User: The target is L-ectoine synthase: MIVRNFNDAKQTDRRVSADGWESVRLLLADDGMGFSFHITTIQAGASLTFEYKHHFESVYCISGTGSIEDLATGEVHKIEPGTMYALDKHDRHILSGGTELVLACCFNPPVTGQEVHRADGSYAPADEAA
The starting design is a 90-residue minibinder: GLVERMIREAQELAAYVLREFPFSEGEMPAQKQNFRLLERFLRQMLKAEREMKKSGSRRRLASLRSDFEFWQGMAEYTFARIEKLTAANA

The predicted pose of the binder on its target:
Amino acid sequence: MIVRNFNDAKQTDRRVSADGWESVRLLLADDGMGFSFHITTIQAGASLTFEYKHHFESVYCISGTGSIEDLATGEVHKIEPGTMYALDKHDRHILSGGTELVLACCFNPPVTGQEVHRADGSYAPADEAA
Amino acid sequence: GLVERMIREAQELAAYVLREFPFSEGEMPAQKQNFRLLERFLRQMLKAEREMKKSGSRRRLASLRSDFEFWQGMAEYTFARIEKLTAANA
Repeated sequence: MIVRNFNDAKQTDRRVSADGWESVRLLLADDGMGFSFHITTIQAGASLTFEYKHHFESVYCISGTGSIEDLATGEVHKIEPGTMYALDKHDRHILSGGTELVLACCFNPPVTGQEVHRADGSYAPADEAA
Repeated sequence: GLVERMIREAQELAAYVLREFPFSEGEMPAQKQNFRLLERFLRQMLKAEREMKKSGSRRRLASLRSDFEFWQGMAEYTFARIEKLTAANA
């Protein structure tokens, strides 16, 4: 059984941050769950391009309002408490905070914690062992 | 209509604000992004408004009105950020 508290984890190297967002990693690849689990906070007014070429991601909005744009179709979706979205095709997207967004994020396969966040708001591929 | 005028006014405001205010190297991309988002949210408002004109269903109209108000709120948050950053460089 693994138990981690967000506020405790936020005080450790499980917290990473970049311009416009932070992520607190509650589960990582080394935990052996087959997925990673993160609480991500998007700053109010941040607008960030993401593409996870080597992971599926499922996201649940805990609080705040914002939007997600599917860059393949141009469709823009509301994000509000209770909204879930899943990037089932490794979808390139723009995630924007209207207010601050607090999101629960699940990645499968899991992130290792060693991934590099690019200056343009995207992650470098997390698995180097292609 | 009204939302179409708001979009044109946002574009004109972008041209003026980005030209006339001395935003720093980091601030200029952020303010450009704010204006892009403002227009995008206004276009979502316009989409909802157009769909309301097509609908006769009470439930459909209530849903579209809720969508319109959501995107209006997003536009308002974005406009407030534009004003704050512009005022900081006035």
Where do they meet?

Model: Binder helices 2 and 3 lie against a surface made mostly of strands. Helix 2 touches the target's S47, E69 and V76. Helix 3 runs from the target's K78, across T65, G66 and S67, to G98 and G45. Every structure and binding effect described here is a computational prediction, not a measurement.

User: Give a verdict on M74Y: is predicted binding tighter, looser or the same?

Model: Far looser. The binder's M74, on helix 3, rests against the target's T65, G66 and G98. With tyrosine there, the design has no reliable predicted placement, so its contacts can't be read. A flexible methionine can probably settle against glycine backbone where a rigid ring cannot. The starting design remains the running best.

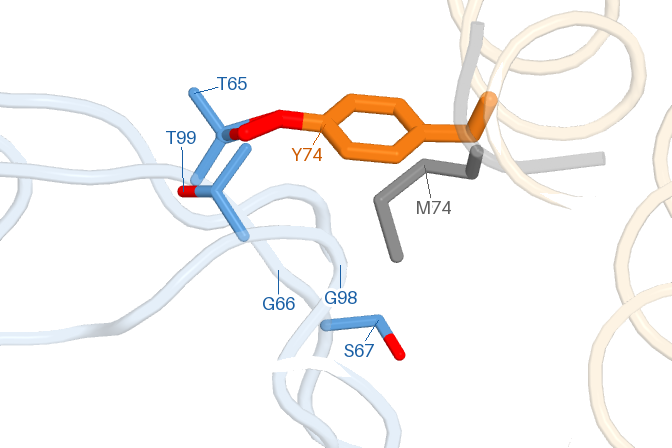
M74Y is shown with the old side chain in gray, the new one in orange, and target residues T65, G66, S67, G98 and T99 in blue. Dashes in these pictures mark polar contacts in a single prediction; the text counts only contacts that most of the models share.

User: Is the R81K design predicted to improve on the running best?

Model: No, it is roughly equal. R81, on binder helix 3, touches the target's A44 and G45 and hydrogen-bonds to the backbone of G98. Lysine lies against G45 and bonds to that backbone instead. The binder shifts, so its R36 pairs with target E69 and its F41 meets target S67, while contacts with target S47 and T99 lapse. Gains and losses may cancel, and the mutation is not kept.

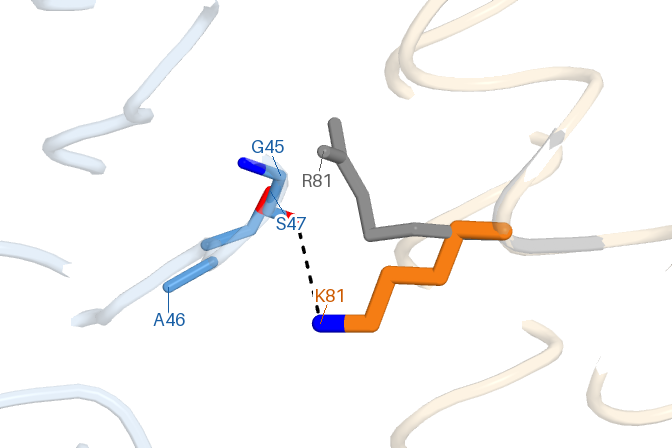
R81K is shown near target G45, A46 and S47, with the old binder laid onto the new pose.

User: Is it true that Y77A would leave predicted binding unaffected?

Model: No, predicted binding rises sharply. The tyrosine on binder helix 3 lies against target G98 and T99, and alanine keeps only G98. The binder repositions, letting its Q33 hydrogen-bond to target S47 and T49 and lean on I94, although its Q44 leaves target V76 and its W71 leaves target H77. The ring may have been holding the binder away from a better fit. This design becomes the running best.

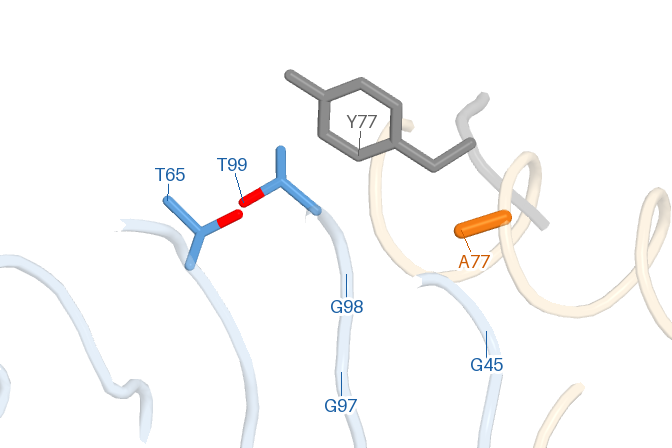
Y77A is shown with target G45, T65, G97, G98 and T99.

User: Going by predicted binding, is Q33W something I'd regret ordering?

Model: Probably; predicted binding gets much worse. Q33, on binder helix 2, hydrogen-bonds to target S47 and T49 and touches I94, whereas the tryptophan design finds no dependable docking position. A slim amide suits those small hydroxyl-bearing residues, and a bulky indole likely can't reproduce its bonds. Q33 stays.

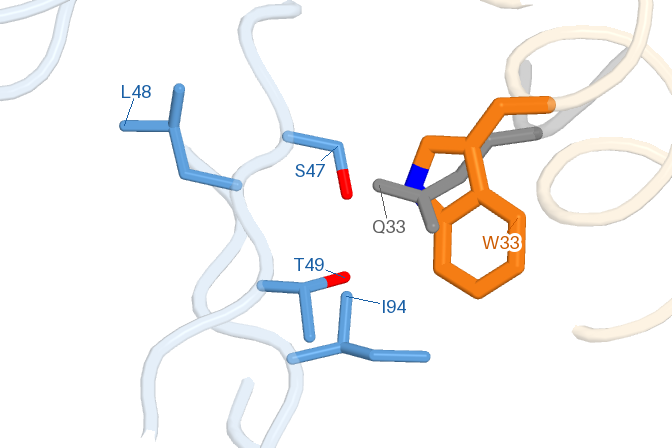
Q33W is shown beside target S47, L48, T49 and I94.

User: Describe the change in predicted affinity resulting from D67Q.

Model: Predicted affinity falls. The binder's D67, on helix 3, forms a salt bridge with target K78, while glutamine only grazes that lysine. Polarity alone appears to be a poor substitute for negative charge here, so D67 stays.

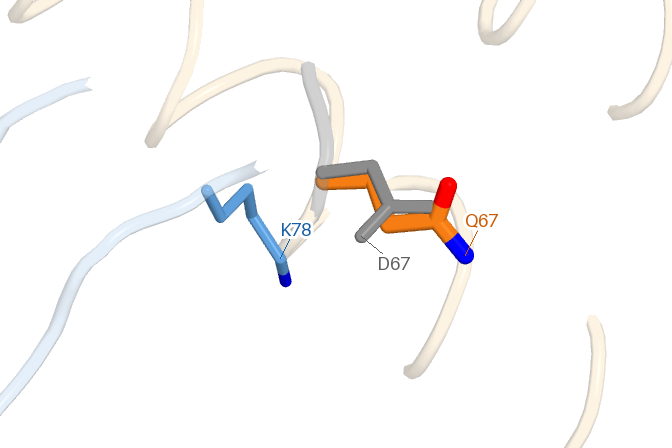
D67Q is shown opposite target K78.

User: Would the A77S design be expected to bind less well than the running best?

Model: Yes, far less well in the prediction. The binder's A77 sits against target G98, but serine merely brushes G45, G97 and G98. Binder M74 also loses target S67, S96 and G97, though binder W71 regains target H77. A hydroxyl is costly to bury without a partner, so this position seems to need a side chain that is nonpolar as well as small. Alanine stays.

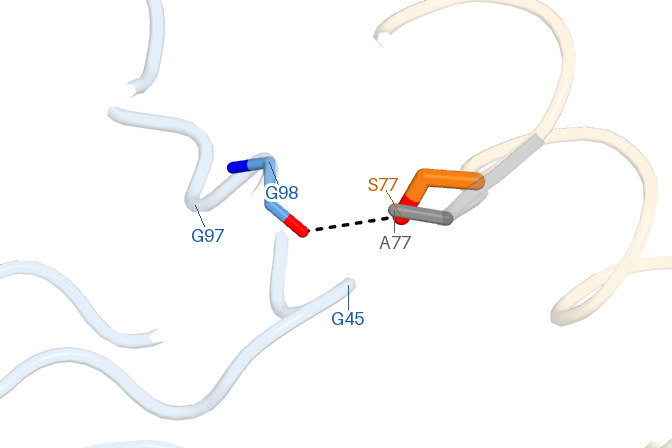
A77S is shown with target G45, G97 and G98.

User: What is the verdict on M74Y with A77 in place: tighter, looser or the same?

Model: Much looser, as modelled. Binder M74 now spreads over target G66, S67, S96, G97 and G98, and the tyrosine design has no trustworthy bound arrangement. Removing the nearby ring at binder position 77 apparently makes no room for one here. The running best keeps methionine.

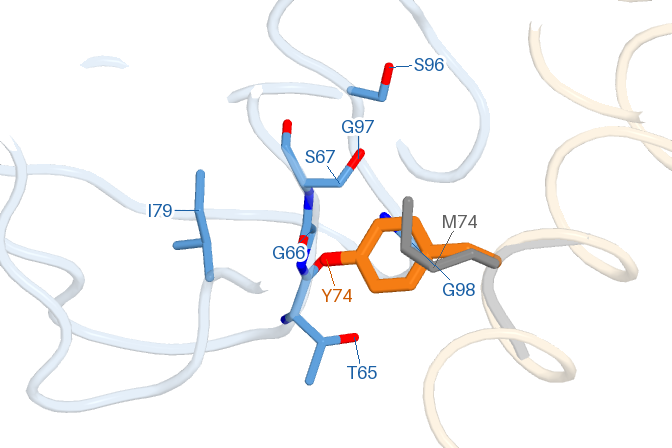
M74Y is shown laid onto the earlier design's pose, among target residues including G66, S67, S96, G97 and G98.

User: Is the D67W design a predicted improvement on the running best?

Model: No, it is a large step backward. Tryptophan trades the salt bridge to target K78 for packing against target S67, V76, H77 and K78. The binder moves, and its R40, F41 and F70 pick up target I94, S47 and G66, respectively. However, its Q33 loses the bond to target S47 and the contact with I94, and its R36 loses a salt bridge to target E69. The added packing seemingly can't repay the lost polar pairings, so D67 stays.

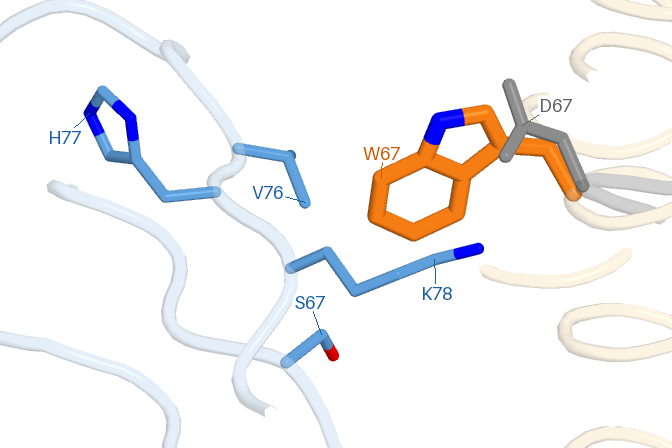
D67W is shown with target S67, V76, H77 and K78, with the old binder laid onto the new pose.

User: Is it true that R40V would make no difference to predicted binding?

Model: No, predicted binding rises. R40, on binder helix 2, makes a salt bridge with target E69 and a hydrogen bond to the backbone of target G74. Valine gives up both and rests on target V76, and binder Q33 loses its bond to target S47. A compact hydrophobic contact may be worth more than a flexible arginine's polar ones, especially since binder R36 already pairs with E69. R40V joins Y77A in the running best.

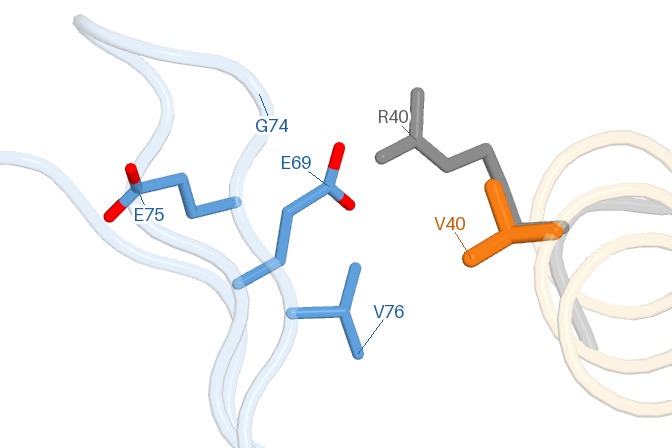
R40V is shown near target E69, G74, E75 and V76.

User: Would I regret ordering R81A, binding-wise?

Model: No, it improves predicted binding. In the running best, binder R81 forms a salt bridge with target D19 and touches G45 and A46. Alanine keeps just G45, while binder Q33 recovers its bond to target S47 and binder Q44 returns to target V76. Dropping the long, charged side chain may let the rest of the interface settle. The running best now carries R81A too.

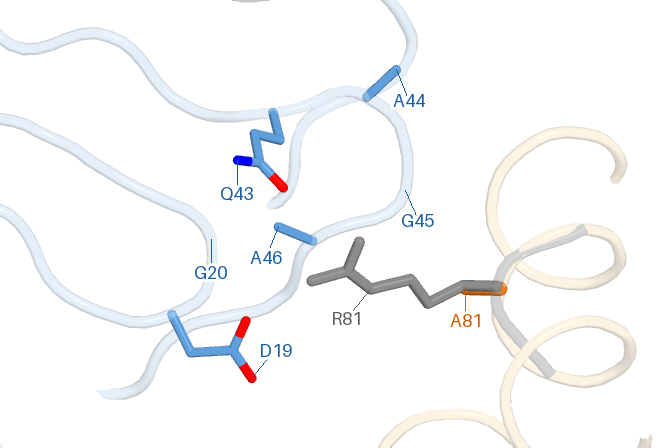
R81A is shown with target D19, G20, Q43, A44, G45 and A46.

User: How does predicted affinity change with L37Y?

Model: Predicted affinity falls steeply. L37, on binder helix 2, makes a hydrophobic contact with target I94. Tyrosine keeps it, reaches target S47 and E69, and hydrogen-bonds to E69. Its binder neighbours give ground, however: Q33 loses its bond to target S47, V40 leaves target V76, and F41 leaves target S67. The larger ring probably props this helix off the surface. Leucine stays.

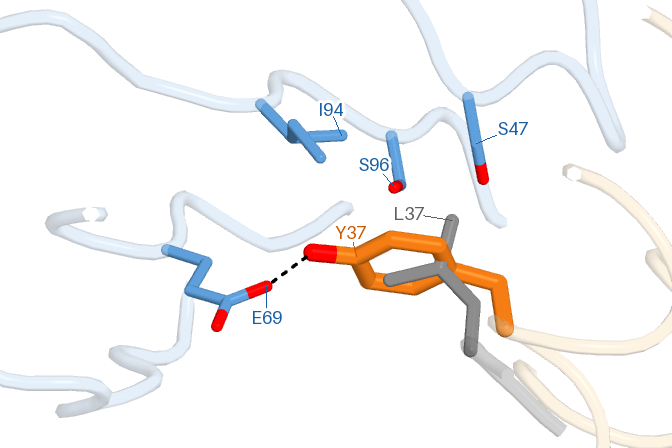
L37Y is shown among target S47, E69, I94 and S96.

User: Would the M74N design be expected to bind less well than the running best?

Model: Yes, it is predicted to bind less well. Binder M74 covers target G66, S67, S96 and G98, while asparagine reaches only G66. It is likely too short and polar to fill that space, so methionine stays.

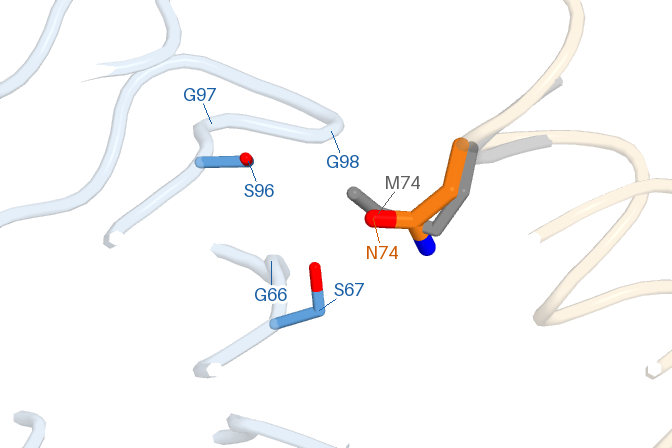
M74N is shown with target G66, S67, S96, G97 and G98.

User: Give a verdict on M74Y now that V40 and A81 are present: tighter, looser or the same?

Model: Far looser, by prediction. Methionine's fit against target G66, S67, S96 and G98 gives way to a complex with no clear placement. Taken with the asparagine design, this suggests a space that needs nonpolar reach without rigid bulk. The running best is unchanged.

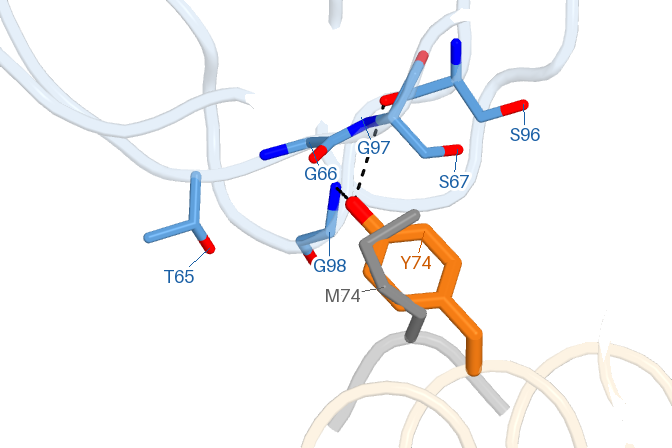
M74Y is shown with target T65, G66, S67, S96, G97 and G98.

User: Is R36A predicted to improve on the running best?

Model: No, it is a step backward. R36, on binder helix 2, forms a salt bridge with target E69, and alanine makes no lasting contact with the target. With valine at binder position 40, the mutation removes E69's remaining charged partner, which plausibly explains the loss. R36 stays.

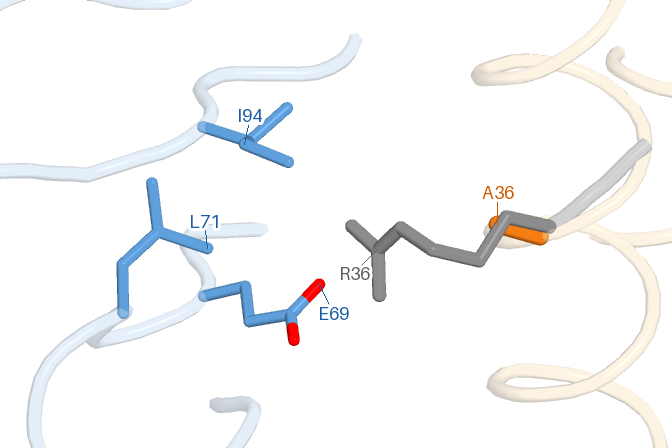
R36A is shown near target E69, L71 and I94.

User: Is it true that N34L would leave predicted binding unaffected?

Model: No, predicted binding drops. N34, on binder helix 2, only skims target S47, and leucine only skims G45 and S47. These faint contacts don't explain the drop. Asparagine stays.

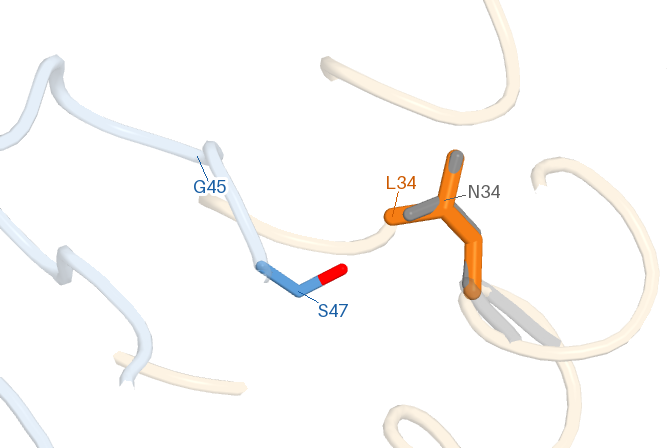
N34L is shown beside target G45 and S47.

User: Is A81Q a mutation I'd regret ordering?

Model: Not really; predicted binding is about unchanged. Glutamine rests on target G45 as alanine does, suggesting that this position tolerates a longer neutral side chain. Binder Q33 loses its hydrogen bonds to target S47 and T49, and the contacts don't show why that costs so little. The running best keeps alanine.

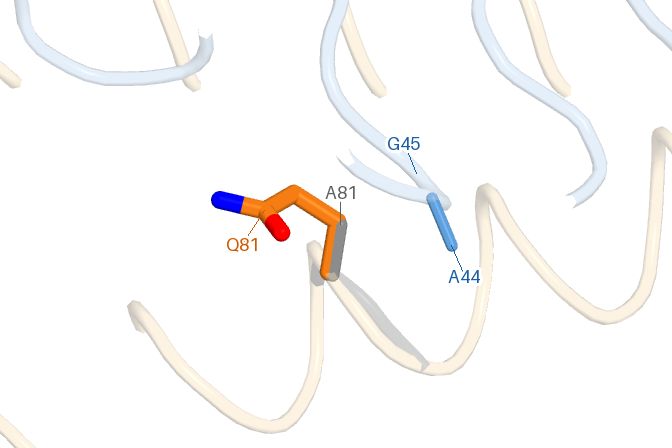
A81Q is shown with target A44 and G45.

User: Describe what A15P does to predicted affinity.

Model: Predicted affinity holds roughly steady. The position is on binder helix 1, where neither residue makes sustained contact with the target. Proline generally disrupts helices, so this outcome is no assurance that the fold stays as stable. The mutation is not carried forward.

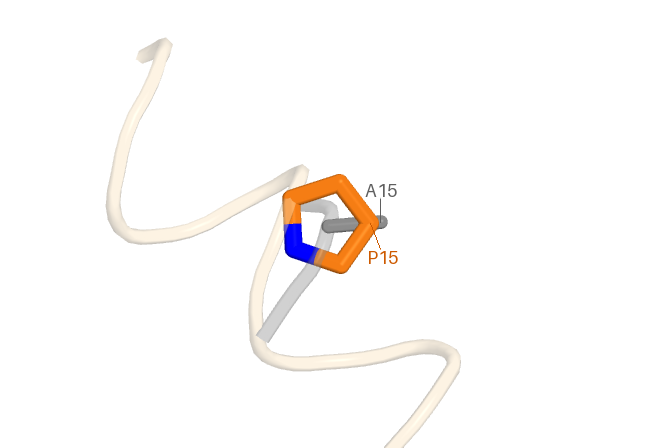
A15P is shown with no target residue close enough to be drawn.

User: Would the Q44E design be expected to bind less well than the running best?

Model: No, it is predicted to bind about as well. Glutamine and glutamate at this spot on binder helix 2 both lean on target V76. Their shapes are similar, and the contact seems indifferent to charge. Q44 stays.

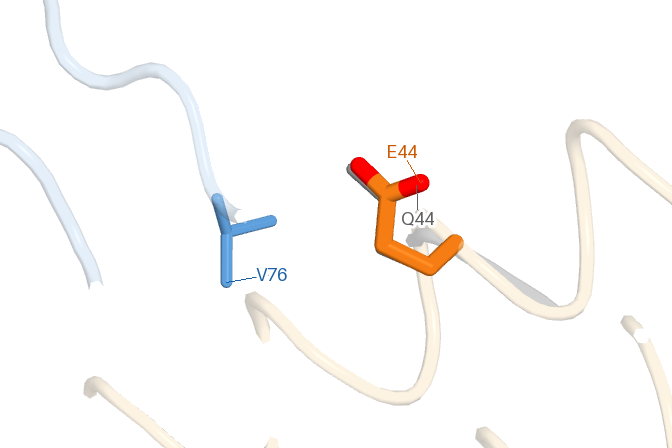
Q44E is shown next to target V76.

User: Which design is best overall?

Model: The one carrying R40V, Y77A and R81A. It is predicted to bind far better than the start, and its interface is modelled with confidence. Its sequence is: GLVERMIREAQELAAYVLREFPFSEGEMPAQKQNFRLLEVFLRQMLKAEREMKKSGSRRRLASLRSDFEFWQGMAEATFAAIEKLTAANA

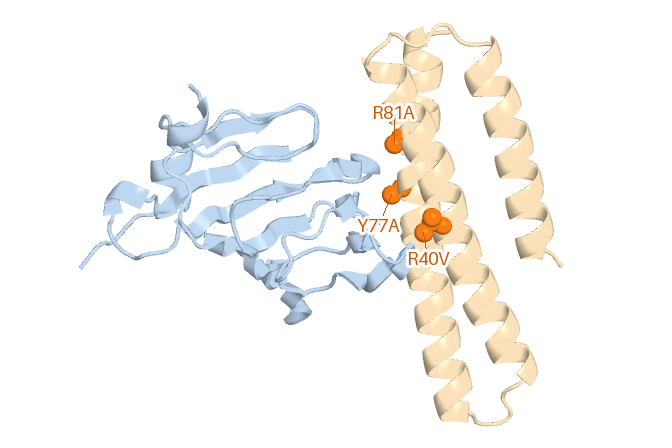
The whole final complex is shown with the target in pale blue, the binder in pale orange, and the side chains that differ from the start as orange spheres.

User: What does this target want from a binder?

Model: On binder helix 3, the predictions favor a close fit to the target's glycine-rich patch. That means flexible, nonpolar M74 over target G66, S67, S96 and G98, small, nonpolar A77 against target G98, and a neutral alanine or glutamine at position 81 by target G45. They also favor negatively charged D67 opposite target K78. Binder F70 and W71 pack around that lysine, though no mutation tests them.

On binder helix 2, they favor the amide of Q33 by target S47 and T49, positively charged R36 opposite target E69, and modest hydrophobic side chains, L37 on target I94 and V40 on target V76. Binder F41, also untested, touches target S67, and position 44 accepts glutamine or glutamate.

The predictions argue against bulky aromatic rings at binder positions 33, 37, 67, 74 and 77, short polar residues at 74 and 77, leucine at 34, and removing the charge at 36 or 67. Overall, they favor side chains that let both helices sit snugly, even when a larger one would touch more of the target.